# Reviewing an antibody Fv design against an archaeal OB-fold protein

The target is an OB-fold nucleic acid binding protein of the tRNA/helicase type from Desulfurococcales, possibly a single domain of the full protein.

Target sequence: MSSKKVLFEGVIVGFESPPGYSDPALFIQGSINNETASFYLLIPREKHNEYMRLGVGQMISGRGVIVSTEPLIIKLIGDEE

The site spans strand residues including V13, F15, F27, Y40 and G57 to M59, a helical stretch including H48, M52 and R53, and loop residues including E16, S17, S22 to P24, R45 and V56.

Starting Fv: VH: QVQLVQSGAEVKKPGSSVKVSCKASGYTFSGSSLHWVRQAPGQGLEWIGYIIAAWGMIEYNQKFKDKATITADESTNTAYMELSSLRSEDTAVYYCARDYHGRTYWGQGTLVTVSS VL: DIQMTQSPSTLSASVGDRVTITCSASSSIRIVHWYQQKPGKAPKLLIYTTSNLESGVPARFSGSGSGTEFTLTISSLQPDDFATYYCHQYESYPSTFGQGTKVEVK

Binder residues are labelled VH or VL and numbered sequentially along each chain, while residues without a chain label belong to the target. All structures and binding effects described here are computed, and none is measured.

In the starting model, VH W55 lies among F15, E16, D23 to A25 and M52. VH R98 and VH H101 engage E16, VH E59 forms a salt bridge with R53, and the VL loops gather around V56 and G57. Each step mutates the running best, initially this design, and is compared with it.

## 1. VL E91→D

VL E91→D is computed to be unfavorable, and the starting design remains the running best. In CDR-L3, the glutamate rests against V56 and G57, and its backbone hydrogen-bonds to V56 and Q58. Aspartate keeps the charge but retains only the G57 contact, and the salt bridge from VH E59 to R53 also disappears. The loss probably reflects these missing polar links.

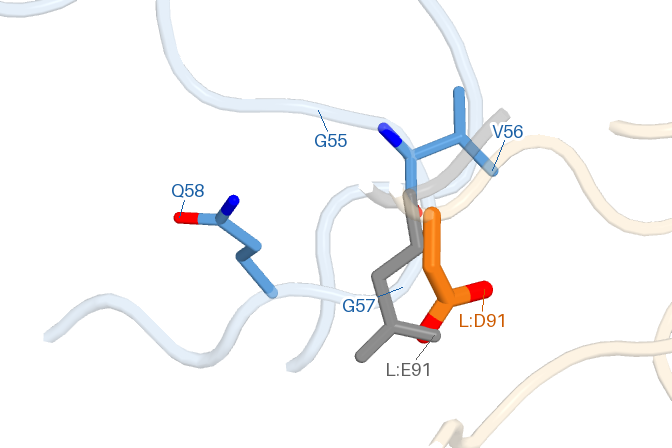
VL E91→D beside target G55 to Q58, with the old side chain in gray, the new one in orange and target residues in blue. Each close-up shows one of several predicted models, with close polar atoms joined by dashes; the discussion ignores those that don't recur across predictions.

## 2. VL Y90→R

With VL Y90→R the modelled interface improves, and the mutation enters the running best. Both residues lie against V56 and share a backbone-to-backbone hydrogen bond with it. Arginine's long aliphatic stem can cover a valine much as a ring can, but the unchanged contacts leave the gain unexplained.

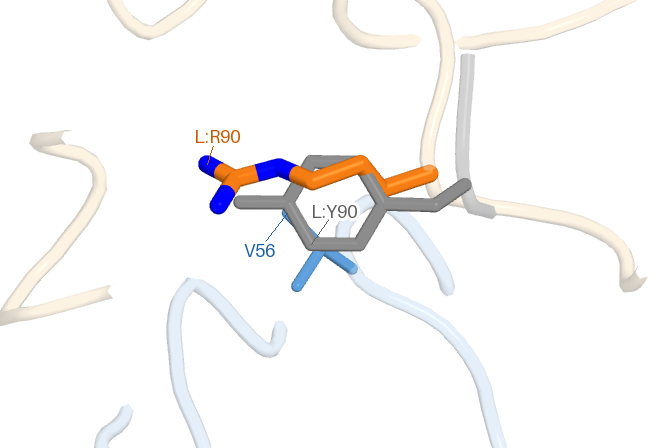
VL Y90→R next to target V56.

## 3. VH G31→R

VH G31→R makes essentially no predicted difference and is not kept. In CDR-H1, glycine offers only a backbone hydrogen bond to S17. Arginine preserves it, leans on S17 and Y21, and hydrogen-bonds to S22. Around E16, VH S32 and VH H101 gain contact while VH R98 loses its salt bridge, so the changes may cancel out.

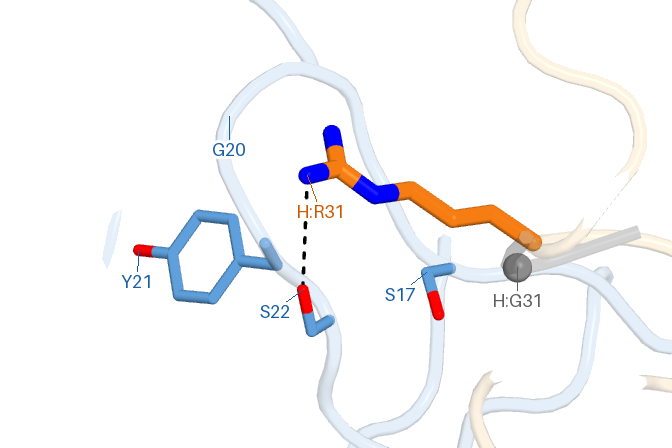
VH G31→R with target S17, G20, Y21 and S22.

## 4. VH M57→S

A predicted gain follows VH M57→S, which is carried forward. This CDR-H2 position faces the target helix, where methionine rests on M52 and serine instead hydrogen-bonds to H48. VH Y50 now covers M52, and the backbone of VH A54 bonds to R45. A small polar residue may let the loop settle against the helix while a neighbor supplies the hydrophobic contact.

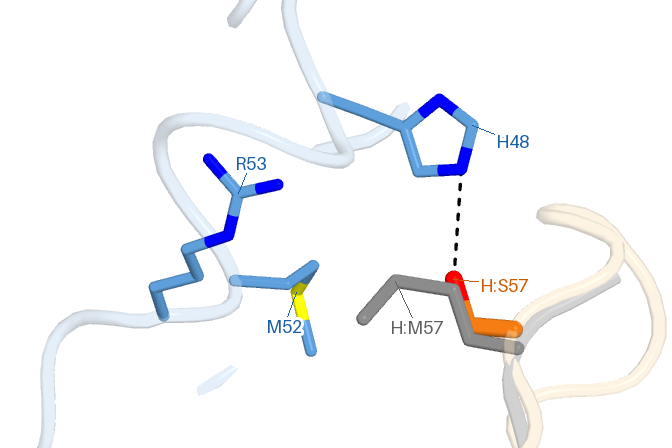
VH M57→S near target H48, M52 and R53.

## 5. VH A54→G

The computed outcome for VH A54→G is neutral, so alanine stays. Its backbone hydrogen bond to R45 dwindles to a marginal contact with glycine. VH W55 also loses its hold on D23, while VH I52 closes onto M52. Neither the methyl group nor the R45 bond appears essential here.

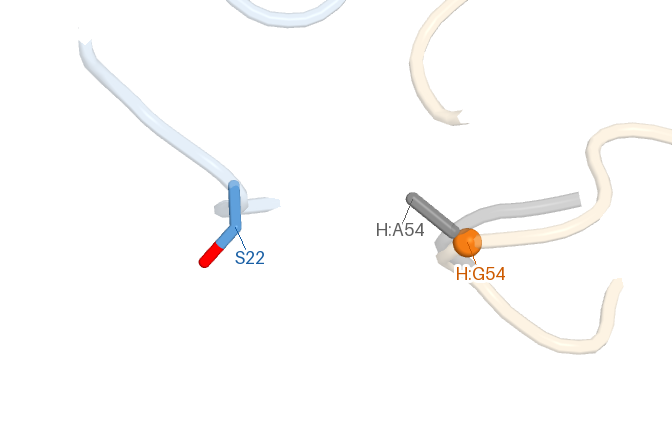
VH A54→G beside target S22.

## 6. VH Y100→F

VH Y100→F leaves the modelled interface about as good as before, and the running best is unchanged. Either ring sits against E16 from CDR-H3. The tyrosine hydroxyl makes no hydrogen bond to the target, which probably explains why removing it matters so little.

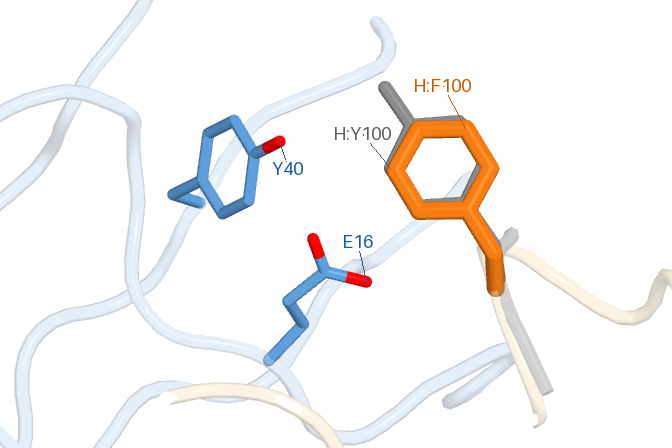
VH Y100→F with target E16 and Y40.

## 7. VH H101→F

VH H101→F brings a large predicted loss and is dropped. The CDR-H3 histidine lies against E16 and F27 and hydrogen-bonds to E16 and Y40. Phenylalanine touches all of these residues but has no ring nitrogens to bond with. Elsewhere, contacts with the helix rearrange and VL T49 leaves V13. The likely lesson is that a carboxylate and a hydroxyl need a polar partner when a ring covers them.

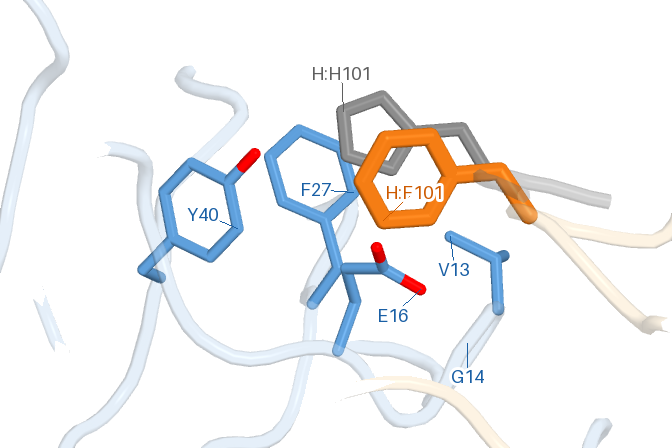
VH H101→F among target V13, G14, E16, F27 and Y40.

## 8. VH G31→N, W55→Y, H101→V and VL R90→V

Combining VH G31→N, VH W55→Y, VH H101→V and VL R90→V is computed to be strongly unfavorable, and none is retained. The original residues hold, respectively, the S17 backbone, the surface around F15 and P24, the E16 and Y40 pair, and V56. The variant cannot be placed reliably on the target, so its contacts are unknown. Valine cannot supply the histidine's side-chain hydrogen bonds, which echoes step 7, but no single mutation can be blamed.

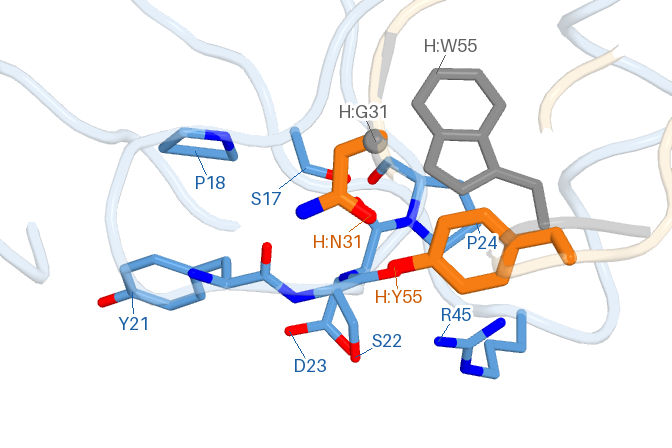
VH W55→Y and VH G31→N, overlaid on the earlier design's pose, with target S17, P18, Y21 to P24 and R45.

## 9. VH W55→Y

On its own, VH W55→Y makes the modelled interface deteriorate, so tryptophan remains. At this CDR-H2 position it spreads across F15, E16, D23, P24, A25 and M52, with hydrogen bonds to S17, the D23 backbone and, through its own backbone, H48. Tyrosine reaches only P24, R45 and H48. New CDR-H1 contacts with S17 and F15 do not compensate. The broad indole, with its NH donor, seems better matched to this partly hydrophobic, partly polar surface.

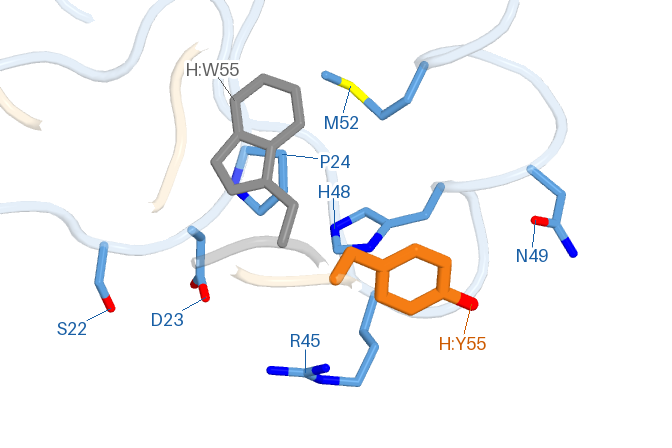
VH W55→Y near target S22 to P24, R45, H48, N49 and M52.

## 10. VH I52→Y

For VH I52→Y the result is a predicted loss, leaving the running best in place. Isoleucine in CDR-H2 only grazes F15 and M52. Tyrosine presses against F15 and E16 and hydrogen-bonds to S17 and the A25 backbone. However, VH W55 loses E16, VH Y50 loses M52 and VH A54 loses R45. The larger ring may be making its contacts by displacing its neighbors.

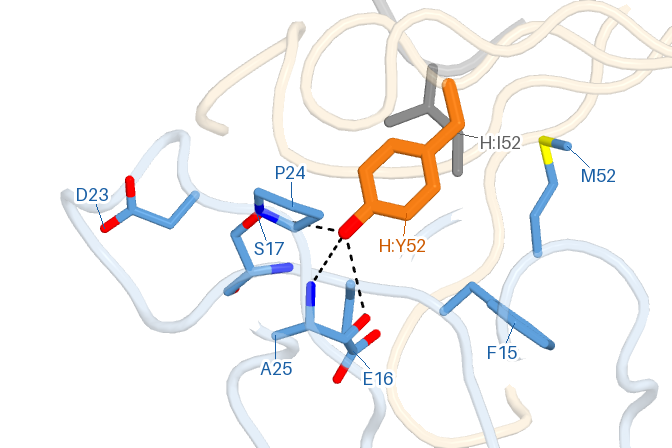
VH I52→Y among target F15 to S17, D23 to A25 and M52.

## 11. VH F29→I, Y50→M, Y100→F and VL E91→S

Together, VH F29→I, VH Y50→M, VH Y100→F and VL E91→S are computed to be favorable, and all four join the running best. VH position 29 has no stable target contact before or after. VH M50 takes over the tyrosine's contact with M52, and VH F100 draws back to skim E16 and Y40. VL S91 gives up the glutamate's wider contact with V56 to Q58 but hydrogen-bonds to the V56 backbone, a link the aspartate of step 1 lacks.

Nearby, VH I52 settles onto F15 and M52, and VH S33 bonds to the F15 backbone. Hydrogen bonds from VH W55 to D23, VH S57 to H48 and VH G102 to V13 disappear. Closer hydrophobic packing may contribute, but the gain belongs to the group, and VH Y100→F alone is neutral in step 6.

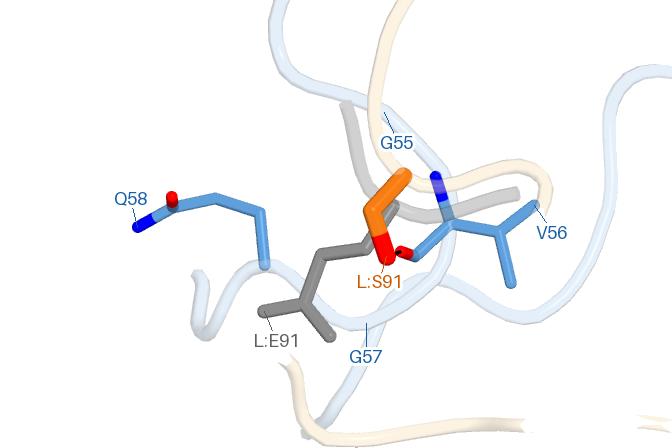
VL E91→S beside target G55 to Q58.

## 12. VH S33→M, S57→G and VL R30→Y, S91→Q

With VH S33→M, VH S57→G, VL R30→Y and VL S91→Q, the modelled interface deteriorates sharply, and the set is discarded. VH M33 replaces a hydrogen bond to the F15 backbone with nonpolar contact. In CDR-L1, VL Y30 still covers G57 and M59 but lacks arginine's bond to the G57 backbone. VH position 57 stays marginal to the helix, while VL Q91 bonds backbone to backbone with G55 and V56 and touches G57 and Q58. VH M50 also leaves M52. Losing side-chain bonds to the target backbone is a plausible cost, though the mutations are not separated here.

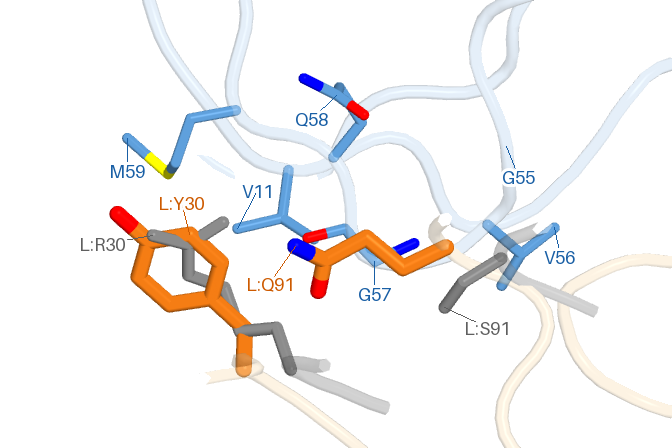
VL S91→Q and VL R30→Y with target V11 and G55 to M59.

## 13. VH M50→Y, A54→I and VL N52→Y, Y93→R

A predicted loss accompanies VH M50→Y, VH A54→I, VL N52→Y and VL Y93→R, so none is carried forward. The restored VH Y50 still meets M52, and VH I54 keeps S22 but loses the bond to R45. In CDR-L2, VL Y52 brushes Q29, where asparagine has no lasting contact. VL R93 exchanges the tyrosine's packing against M52 and R53 for a hydrogen bond to the M52 backbone, placing a positive charge near R53. VH S33 and VH I52 both lose F15. Poorer coverage of the helix and F15 may be responsible, but the cause cannot be assigned to one mutation.

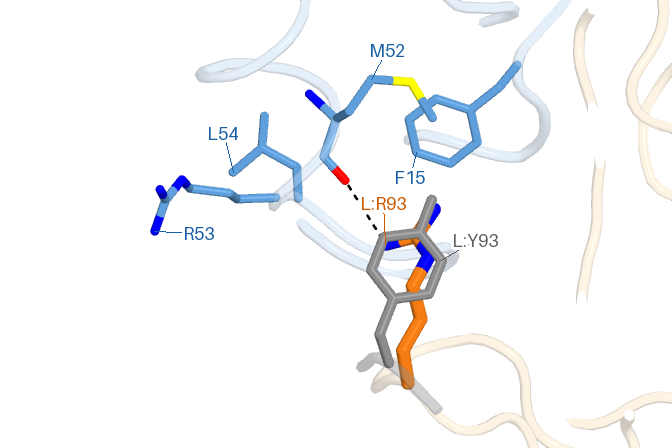
VL Y93→R near target F15 and M52 to L54.

## 14. VH S57→G

VH S57→G alone is computed to be unfavorable, and serine stays. By now the serine only lightly touches H48, N49 and M52, and glycine skims just H48, so direct contacts explain little. VH S33 loses its bond to F15 while VH G102 regains one to V13. Glycine may make CDR-H2 too flexible. This loss is smaller than that of step 12, suggesting the other mutations there also cost something.

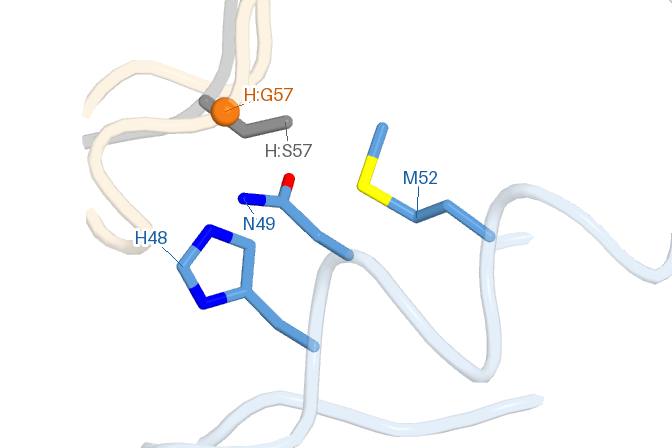
VH S57→G beside target H48, N49 and M52.

## 15. VH S33→V, G102→L and VL R90→A, Y93→R

The combination of VH S33→V, VH G102→L, VL R90→A and VL Y93→R gives a large predicted loss and is not adopted. VH V33 touches F15 without serine's hydrogen bond, and VH L102 rests on V13, which glycine hardly reaches. VL A90 keeps the backbone bond to V56 but no longer covers that residue. VL R93 again gives up packing against M52 and R53, bonding instead to the M52 and L54 backbones. CDR-H2 shifts too, with VH W55 losing E16. The recurring changes at VH 33 and VL 93 are suspects, though neither is tested alone.

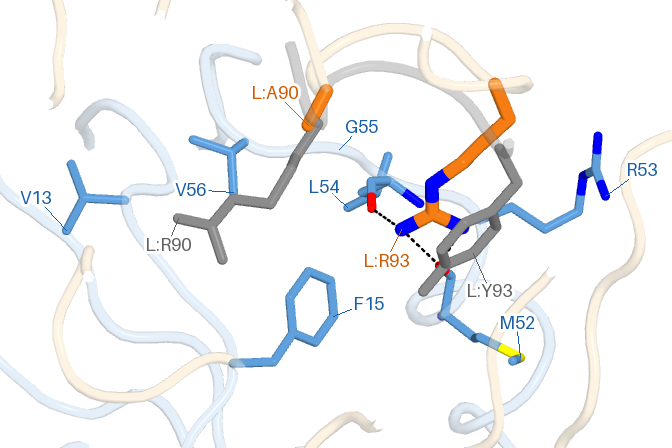
VL Y93→R and VL R90→A with target V13, F15 and M52 to V56.

## The overall best design

The design from step 11 is the overall best, with a confidently modelled interface and a large predicted gain over the start. It carries VH F29→I, Y50→M, M57→S and Y100→F, together with VL Y90→R and E91→S.

Final Fv: VH: QVQLVQSGAEVKKPGSSVKVSCKASGYTISGSSLHWVRQAPGQGLEWIGMIIAAWGSIEYNQKFKDKATITADESTNTAYMELSSLRSEDTAVYYCARDFHGRTYWGQGTLVTVSS VL: DIQMTQSPSTLSASVGDRVTITCSASSSIRIVHWYQQKPGKAPKLLIYTTSNLESGVPARFSGSGSGTEFTLTISSLQPDDFATYYCHQRSSYPSTFGQGTKVEVK

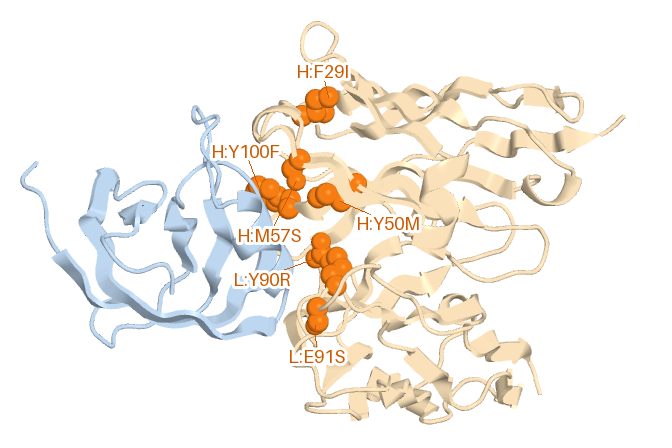
The final complex, with the target in pale blue, the binder in pale orange and side chains that differ from the start as orange spheres.

## What this target wants

The predictions favor a broad aromatic at VH 55, where tryptophan spans F15, P24 and M52, and a hydrogen-bonding ring at VH 101, where histidine pairs with E16 and Y40. Near the helix they favor compact isoleucine at VH 52 and small, polar serine at VH 57. Arginine is preferred to tyrosine at VL 90, against V56, for reasons the contacts do not reveal.

The best model also covers M52 with VH M50 and VL Y93 and pairs R53 with VH E59. It offers hydrogen bonds to the target backbone from VH S33 at F15, VL R30 at G57 and VL S91 at V56. These look worth preserving, although none is isolated by a single mutation. VH 31, 54 and 100 tolerate the single substitutions tried.

The predictions argue against phenylalanine at VH 101, tyrosine at VH 52 or 55, glycine at VH 57 and aspartate at VL 91. More tentatively, they discourage nonpolar residues at VH 33 and arginine at VL 93. Extra contacts are not enough for a predicted gain, particularly when they come at the expense of existing ones around F15, E16 and M52.